This is a study in computational binder design against the DUF4388 domain-containing protein from Patescibacteria group.

Target sequence: MRNFNEKKLVSKLDKILKKEFGTNLAFHEFSAGYGIADLVFASNFSFSKKAVRHTPLTDFSSLNIFLTLEEQKKYNLSEIISIFPHLNETEVRKQIKNLVLHGYLDKISKDEFKKVINTKSLSPIKKIIAIEVKLIDHKGGLMQARRYQYFADESYLAILKEAEKNIDIDEFNRHNIGLILFDNETNTIEIRHPKASNAICDNSVSLFAKEMMMSQYLIS
Starting binder sequence: MSEEREYFEEELKETQEAKDFFNEFFSGLRDFLEKARQEVKEEMKKENTKELIMKKYIVNDAIRELSKVADEILKEFEKIEKELEELIEE

Folding the sequences together gives this model.
């Protein structure tokens, strides 16, 4: 018991939850700027590096511009600048250059751009599952798991079974956070999934997280 | 048990209490910003204007920057806790 810690629990959960979520793609200590998740899974992930059509873009502001633009619509640069009045012109030009460089926009002419990529098929990652891991601190764990809802389709606290007696399950249901109870004696889990779809998750934040995950995957 | 060990145990307790206070404070700010984000999203469903696009960017950026600051502060609390726990174990 003195040598059992969160790091050992994370390692055990990595193995168990890969089977549970049907994936071999997991990330440890993952950050997309919305907390640091102990584990993140790309559920039902299947990918071939040969199918890569564009390079991952890990710039949040550029992705927000991309998601605001209509598919198959031609824009001149001044139209794009006018959509984002809080950004200076130099910044918008830099972000458009990044989008073209990474294959998110096609440059038609000197000042004309077109979004030709289908947003739904942009990322091979379809579902993100984020896991916070604690031994007993269910209150701190819940607070951290709520941060992951900005980028993940599902967010869970995974915690030792002995902590269950102190947990207010209605609070987890109210915030739509899943609960994974780990039994250290049997190395088994009990999972309580989030009850609803994640309304907090934002398309631009989710896409950014997927781009961060793809960037890390392609380097490994 | 030495007076040094008792000192470190008290420092650890104080550090954990400060971390808990910070977490409550951060959660309150986050809930306020999330409420603002949801209001912008609901208004954009009615009429998607350039002003609402700008507000969306500002609120999303504020939430992201708050989250980065919280990560840095929580990291420091965790570092201090680990150092104190090691000193207590000796």
């Amino acid at each position: 018991m003195r040598n059992f810690n969160e790091k050992k629990l994370v390692s055990k959960l990595d193995k168990i939850l890969k089977k549970e979520f049907g994936t071999n793609l997991a990330f440890h200590e993952f950050s997309a700027g919305y907390g640091i998740a102990d584990l993140v899974f790309a559920s039902n992930f299947s990918f071939s590096k040969k199918a890569v059509r564009h390079t991952p873009l890990t710039d949040f502001s550029s992705l927000n511009i991309f998601l605001t633009l209509e598919e198959q619509k031609k824009y001149n640069l001044s139209e794009i600048i006018s959509i984002f009045p809080h950004l200076n012109e130099t910044e918008v030009r830099k972000q458009i250059k990044n989008l073209v460089l990474h294959g998110y926009l096609d440059k038609i002419s000197k000042d004309e751009f077109k979004k030709v990529i289908n947003t739904k098929s942009l990322s091979p990652i379809k579902k993100i599952i984020a896991i916070e891991v604690k031994l007993i601190d269910h209150k701190g764990g819940l607070m951290q798991a709520r941060r992951y809802q900005y980028f993940a389709d599902e967010s869970y606290l995974a915690i030792l079974k002995e902590a269950e007696k102190n947990i207010d399950i209605d609070e987890f249901n109210r915030h739509n956070i899943g609960l994974i109870l780990f039994d250290n004696e049997t190395n088994t889990i009990e999972i309580r999934h989030p009850k609803a779809s994640n309304a907090i998750c934002d398309n631009s934040v989710s896409l950014f997280a997927k781009e961060m995950m793809m960037s890390q995957y392609l380097i490994s | 048990m030495s007076e040094e060990r008792e000192y470190f145990e008290e420092e650890l307790k104080e550090t954990q209490e400060a971390k808990d206070f910070f977490n409550e404070f951060f959660s309150g700010l986050r809930d306020f910003l999330e409420k603002a984000r949801q209001e912008v999203k609901e208004e954009m469903k009615k009429e998607n204007t350039k002003e609402l696009i700008m507000k969306k960017y500002i609120v999303n950026d504020a939430i992201r920057e708050l989250s980065k600051v919280a990560d840095e502060i929580l990291k420091e609390f965790e570092k201090i806790e680990k150092e104190l726990e090691e000193l207590i174990e000796e």

Each verdict and each structure described here is a prediction model's opinion of the interface; nothing has been measured in a laboratory.

Problem: The first candidate carries I63Q, on the binder's second helix. Would the I63Q variant bind the target less well than the best design so far, which is still the starting design?

Solution: No, it is predicted to bind about as well, so the starting design stays. Ile63 rests against the target's Tyr150. Gln63 only grazes Tyr150 and the target's Tyr34. Gln is polar but uncharged and similar in length, which may be why the swap is tolerated.

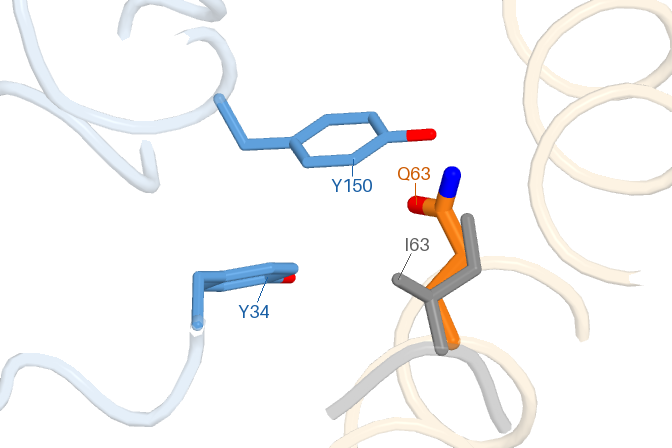
I63Q on the binder, with the old side chain in gray, the new one in orange, and the target's Tyr34 and Tyr150 in blue. The close-ups each come from a single predicted structure, whose polar contacts are dashed; some don't hold up in repeat predictions, and the text doesn't count them.

Problem: Say what the substitution D71E, further along helix 2, does to the interaction with the target.

Solution: It is predicted to loosen the interaction, and the substitution is dropped. Asp71 forms a salt bridge with the target's Arg147 and sits against its Gly35. With Glu71 the model no longer settles on a reliable arrangement, so no new contacts can be read. Glu keeps the negative charge but is longer, so length probably matters here as well as charge.

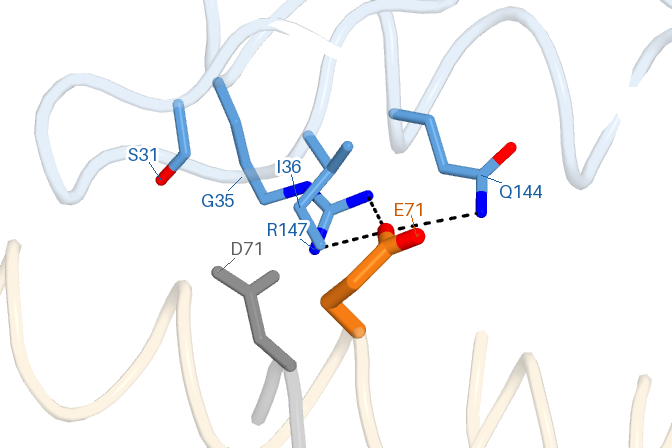
D71E, shown with the target's Ser31, Gly35, Ile36, Gln144 and Arg147.

Problem: Arg64 lies in the middle of helix 2. Does R64I bring about stronger binding than that of the best design so far?

Solution: No, binding is predicted to weaken, and Arg64 is kept. Its side chain hydrogen-bonds to the backbone of the target's Ala32 and lies against Tyr34, Phe60 and Phe208. The model gives no trustworthy placement for the Ile64 version. A likely reason is that Ile, being purely hydrophobic, cannot make that hydrogen bond.

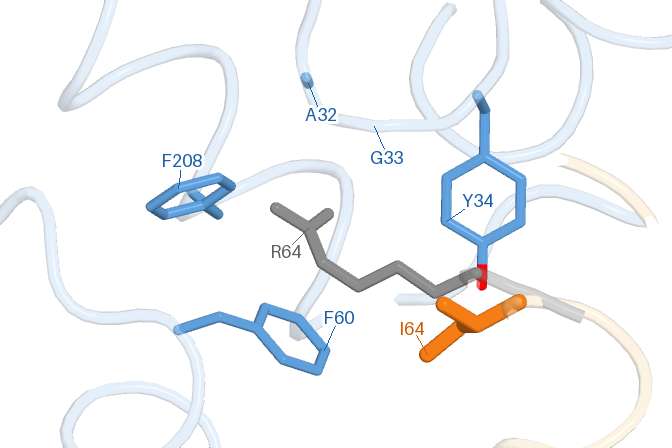
R64I, shown with the target's Ala32, Gly33, Tyr34, Phe60 and Phe208.

Problem: The next candidate carries Y57F, also on helix 2. With respect to the target, would you kindly let me know whether the Y57F variant is predicted to be an improvement on the best design so far?

Solution: Yes, an improvement is predicted, and Phe57 is carried forward. Tyr57 hydrogen-bonds to the backbone of the target's Asn64 and touches Asn64, Phe84 and His86. Phe57 gives up that hydrogen bond and the Phe84 contact, but keeps Asn64 and His86 and adds Phe60 and Ser61. Elsewhere, the backbone of the binder's Asn60 now hydrogen-bonds to the target's Tyr34, and the binder's Arg64 and Lys68 reach Gly33. The ring without its hydroxyl probably suits this largely nonpolar surface better.

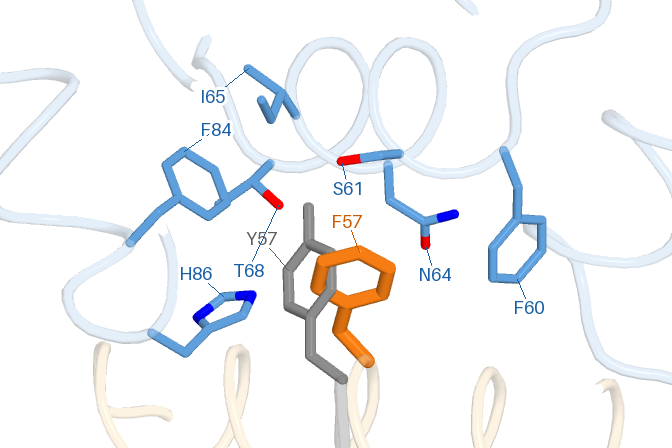
Y57F, shown with the target's Phe60, Ser61, Asn64, Ile65, Thr68, Phe84 and His86.

Problem: Asn23 is on the binder's first helix. What does N23F do to the binder's affinity for the target?

Solution: It is predicted to lower it, so Asn23 stays. Asn23 touches the target's Met143 and hydrogen-bonds to Gln144; Phe23 keeps only the Met143 contact. Away from the site, the binder's Lys56 loses its salt bridge with the target's Asp202, and Phe57 loses Phe60 and Ser61, while Arg30 gains a hydrogen bond to the backbone of Arg146. The bulk of Phe may be the trouble, but the contacts do not settle it.

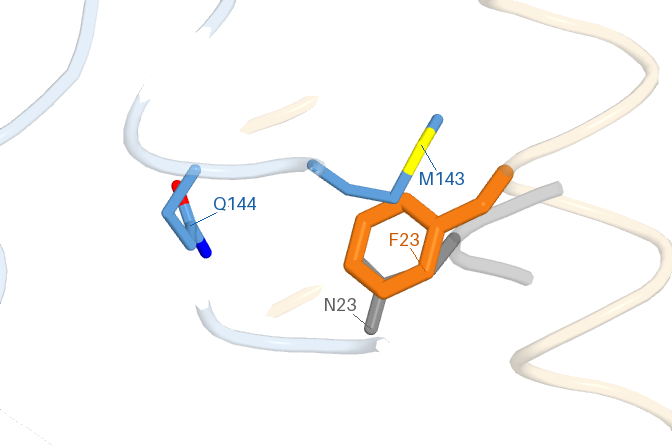
N23F, shown with the target's Met143 and Gln144.

Problem: Position 63 returns, this time with an acid. Would the I63E variant bind the target less well than the best design so far?

Solution: Yes, less well, according to the prediction, and Ile63 remains. In the current best, Ile63 touches the target's Tyr34 and Tyr150; Glu63 keeps only Tyr150. The binder's Lys56 again loses Asp202, and Phe57 loses Phe60 and Ser61, although Arg37 now touches Asp202 and Ile53 touches Phe84. Glu gains no charged partner here, so its negative charge is a plausible cost.

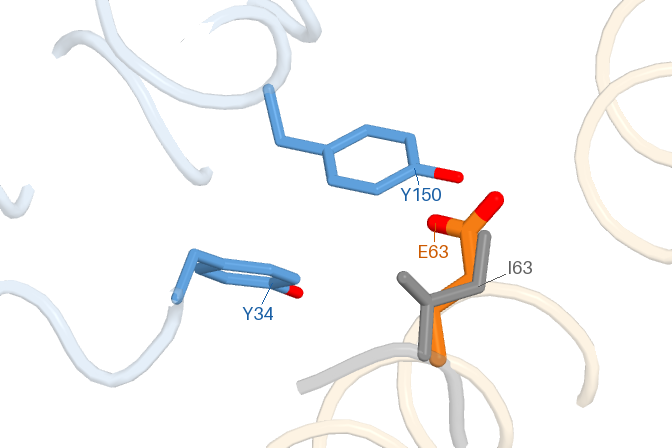
I63E, shown with the target's Tyr34 and Tyr150.

Problem: Say what R64V does to the interaction with the target.

Solution: It is predicted to loosen the interaction severely, and Arg64 is retained. Arg64 still hydrogen-bonds to the backbone of the target's Ala32, and it now lies against Gly33 as well as Tyr34, Phe60 and Phe208. The model cannot place the Val64 version with any assurance. Val is short and nonpolar, so it likely supplies neither the hydrogen bond nor the reach.

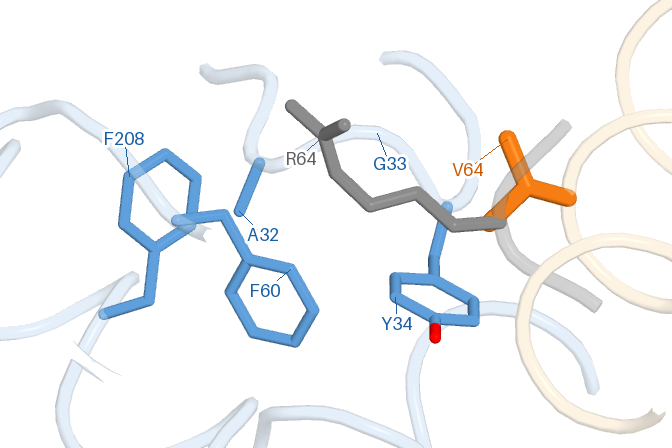
R64V, shown with the target's Ala32, Gly33, Tyr34, Phe60 and Phe208.

Problem: Lys75 sits late in helix 2, near the rim of the contact area. Does K75L bring about stronger binding than that of the best design so far?

Solution: No, binding is predicted to weaken, and Lys75 stays. Both Lys75 and Leu75 make only slight contact with the target's Ile36, so the site itself does not explain the result. The changes lie elsewhere: the binder's Lys56 loses Asp202 and Phe57 loses Phe60 and Ser61, while Arg30 gains a hydrogen bond to the backbone of Arg146 and Ile53 gains Ile83.

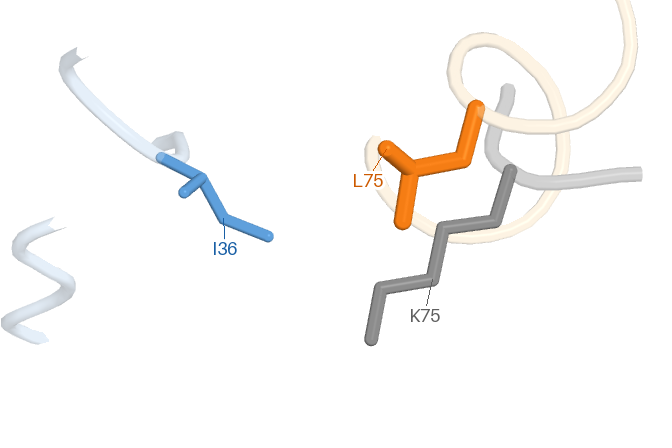
K75L, shown with the target's Ile36.

Problem: Arg37 is on helix 1. With respect to the target, would you kindly let me know whether the R37K variant is predicted to be an improvement on the best design so far?

Solution: No, it is predicted to be a large step backward, and Arg37 is kept. Its side chain hydrogen-bonds to the backbone of the target's Ile200 and forms a salt bridge with Asp202. With Lys37 the model finds no dependable arrangement. The positive charge survives, so charge alone seems insufficient; Arg's larger group, with more hydrogen-bonding capacity, probably matters.

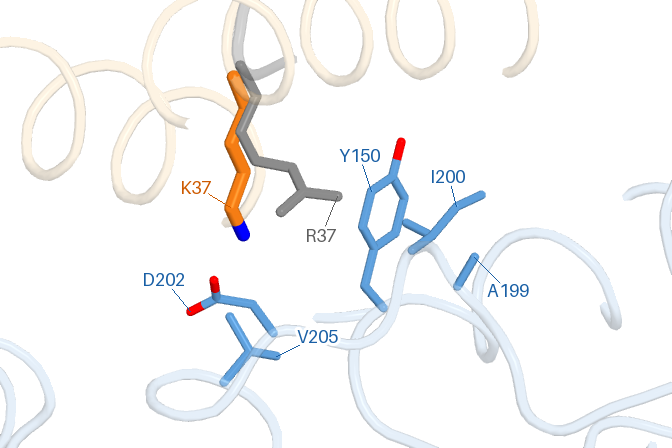
R37K, shown with the target's Tyr150, Ala199, Ile200, Asp202 and Val205.

Problem: Lys50 lies near the start of helix 2. What does K50I do to the binder's affinity for the target?

Solution: It is predicted to raise it, and Ile50 joins Phe57 in the best design so far. The direct contact hardly changes: Lys50 and Ile50 both just brush the target's Ile83. Nearby, the binder's Met54 picks up Phe84. A hydrophobic side chain probably suits this nonpolar neighborhood better than a charged one, though the contacts give only modest support.

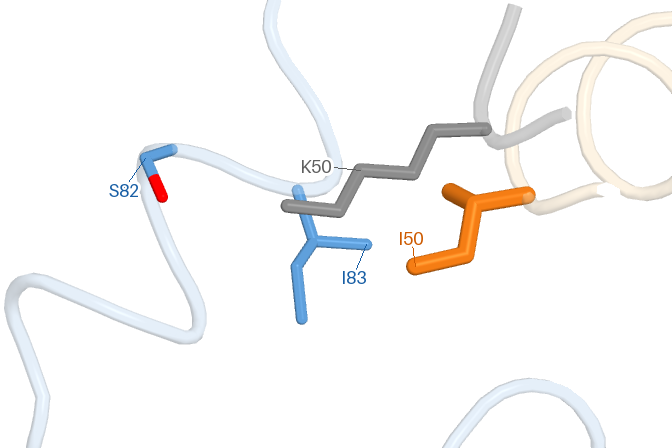
K50I, shown with the target's Ser82 and Ile83.

Problem: The next candidate trims a helix 2 side chain with I58V. Would the I58V variant bind the target less well than the best design so far?

Solution: No, it is predicted to bind about as well, and Ile58 stays. Ile58 sits against the target's His86, while the smaller Val58 only skims it. Since both are hydrophobic and the result holds, this contact probably contributes little.

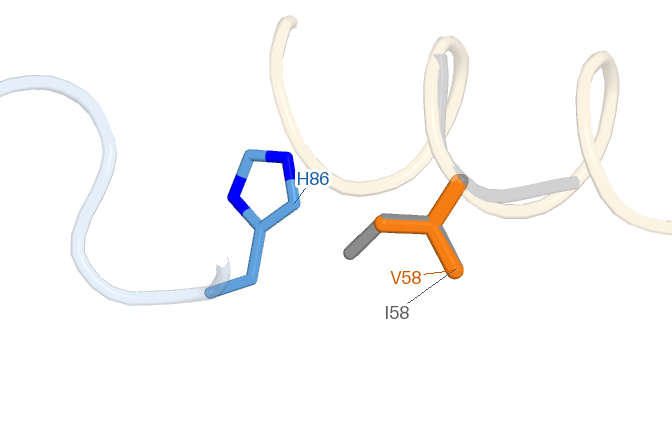
I58V, shown with the target's His86.

Problem: Position 23 on helix 1 comes up again. Say what N23L does to the interaction with the target.

Solution: Nothing notable; the interaction is predicted to hold, and Asn23 is retained. Leu23 keeps the contact with the target's Met143 but loses the hydrogen bond to Gln144. N23F loses that same bond and is predicted to be worse, so the bond's absence alone cannot account for the Phe result. Leu's smaller size may make it easier to fit.

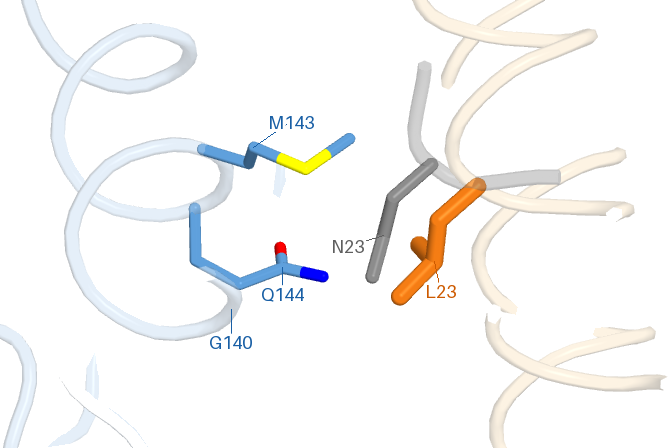
N23L, shown with the target's Gly140, Met143 and Gln144.

Problem: Position 64 now receives an aromatic residue. Does R64F bring about stronger binding than that of the best design so far?

Solution: No, binding is predicted to weaken greatly, and Arg64 stays. It still hydrogen-bonds to the backbone of the target's Ala32 and touches Gly33, Tyr34, Phe60 and Phe208. The Phe64 version has no pose the model trusts. Phe is large and could in principle suit aromatic neighbors, but like Ile and Val it cannot replace Arg's hydrogen bond.

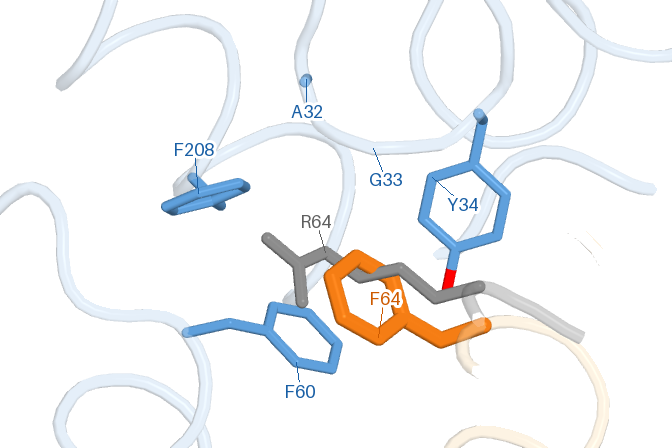
R64F, shown with the target's Ala32, Gly33, Tyr34, Phe60 and Phe208.

Problem: Phe57, introduced earlier on helix 2, is now replaced. With respect to the target, would you kindly let me know whether the F57M variant is predicted to be an improvement on the best design so far?

Solution: No, it is predicted to be a large step backward, and Phe57 remains. Phe57 touches the target's Phe60, Ser61 and Asn64; Met57 keeps only Asn64, and the binder's Ile58 loses His86. Met is hydrophobic too, so the flat aromatic ring itself appears to matter.

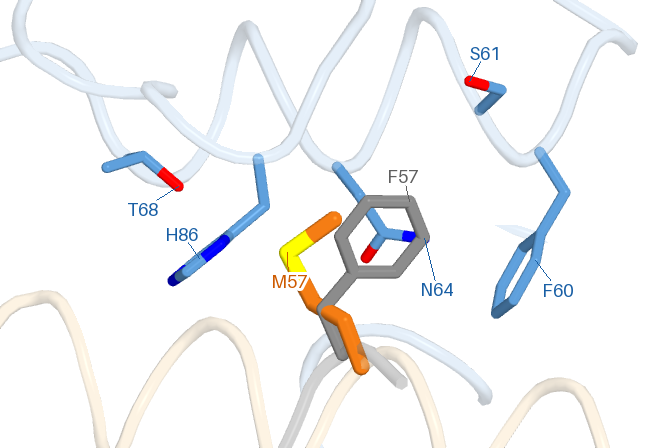
F57M, shown with the target's Phe60, Ser61, Asn64, Thr68 and His86.

Problem: Met54 is one turn before Phe57 on helix 2. What does M54V do to the binder's affinity for the target?

Solution: It is predicted to raise it, and Val54 is carried forward. Met54 touches the target's Phe84 and His86; Val54 keeps Phe84 and exchanges His86 for Ile83. Around it, the binder's Ile50 now reaches Thr68, and Phe57 gains Phe84 and Leu87. The smaller Val may let its neighbors sit closer to the target.

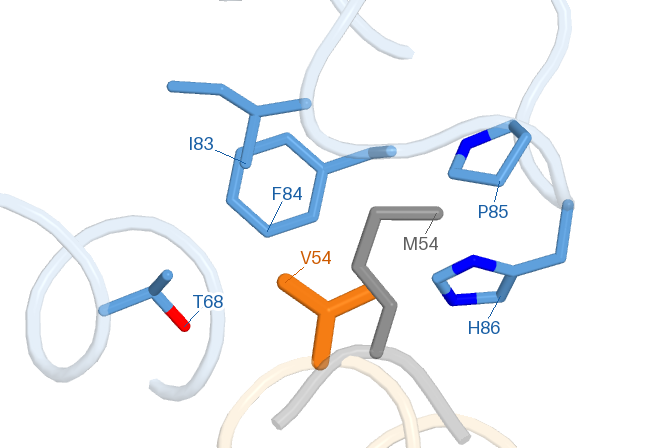
M54V, shown with the target's Thr68, Ile83, Phe84, Pro85 and His86.

Problem: The last candidate returns to helix 1. Would the R37W variant bind the target less well than the best design so far?

Solution: Yes, less well, by the model's estimate, and Arg37 stays. Trp37 still hydrogen-bonds to the backbone of the target's Ile200 and touches Tyr150, Asp202 and Val205, but the salt bridge with Asp202 is gone. The binder's Glu34 trades its Tyr150 contacts for a salt bridge with Arg146, Arg30 loses Tyr150, and Lys41 gains hydrogen bonds to the backbone of Ile200 and Cys201. Losing the charge pairing probably outweighs the added contacts.

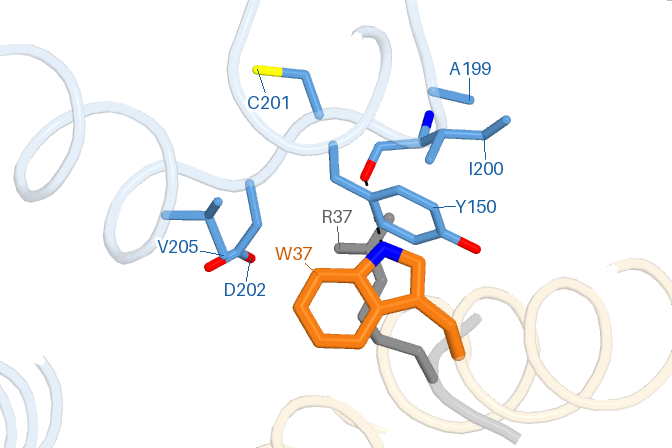
R37W, shown with the target's Tyr150, Ala199, Ile200, Cys201, Asp202 and Val205.

The best design overall is the starting binder with Y57F/K50I/M54V, and it is predicted to be far better than the start.

Final binder sequence: MSEEREYFEEELKETQEAKDFFNEFFSGLRDFLEKARQEVKEEMKKENTIELIVKKFIVNDAIRELSKVADEILKEFEKIEKELEELIEE

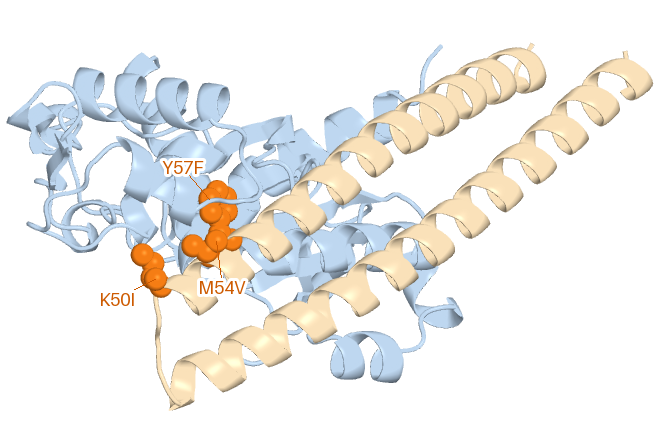
The whole final complex, with the target in pale blue, the binder in pale orange, and the side chains that differ from the start as orange spheres.

What the predictions favor for this target is a hydrophobic patch framed by precise polar contacts. At the patch, position 57 calls for an aromatic ring against the target's Phe60, Ser61 and Asn64; Phe is preferred to Tyr, and Met fares much worse. Positions 50 and 54 favor the branched hydrophobic residues Ile and Val, near the target's Thr68, Ile83 and Phe84.

Around the patch, position 64 needs Arg, which bonds to the backbone of Ala32; Ile, Val and Phe all fail there. Position 37 also needs Arg, for Ile200 and Asp202, since neither Lys nor Trp is an adequate substitute. Position 71 favors Asp, paired with Arg147, over the longer Glu.

Other positions are more forgiving. Position 63 accepts Ile or Gln but not the acidic Glu, position 58 accepts Ile or Val, and position 23 accepts Asn or Leu but not the bulkier Phe. Lys75 is best left alone, although its contacts do not show why. Above all, the predictions advise against trading the key Arg residues for hydrophobic bulk, or placing an acid beside Tyr34 and Tyr150.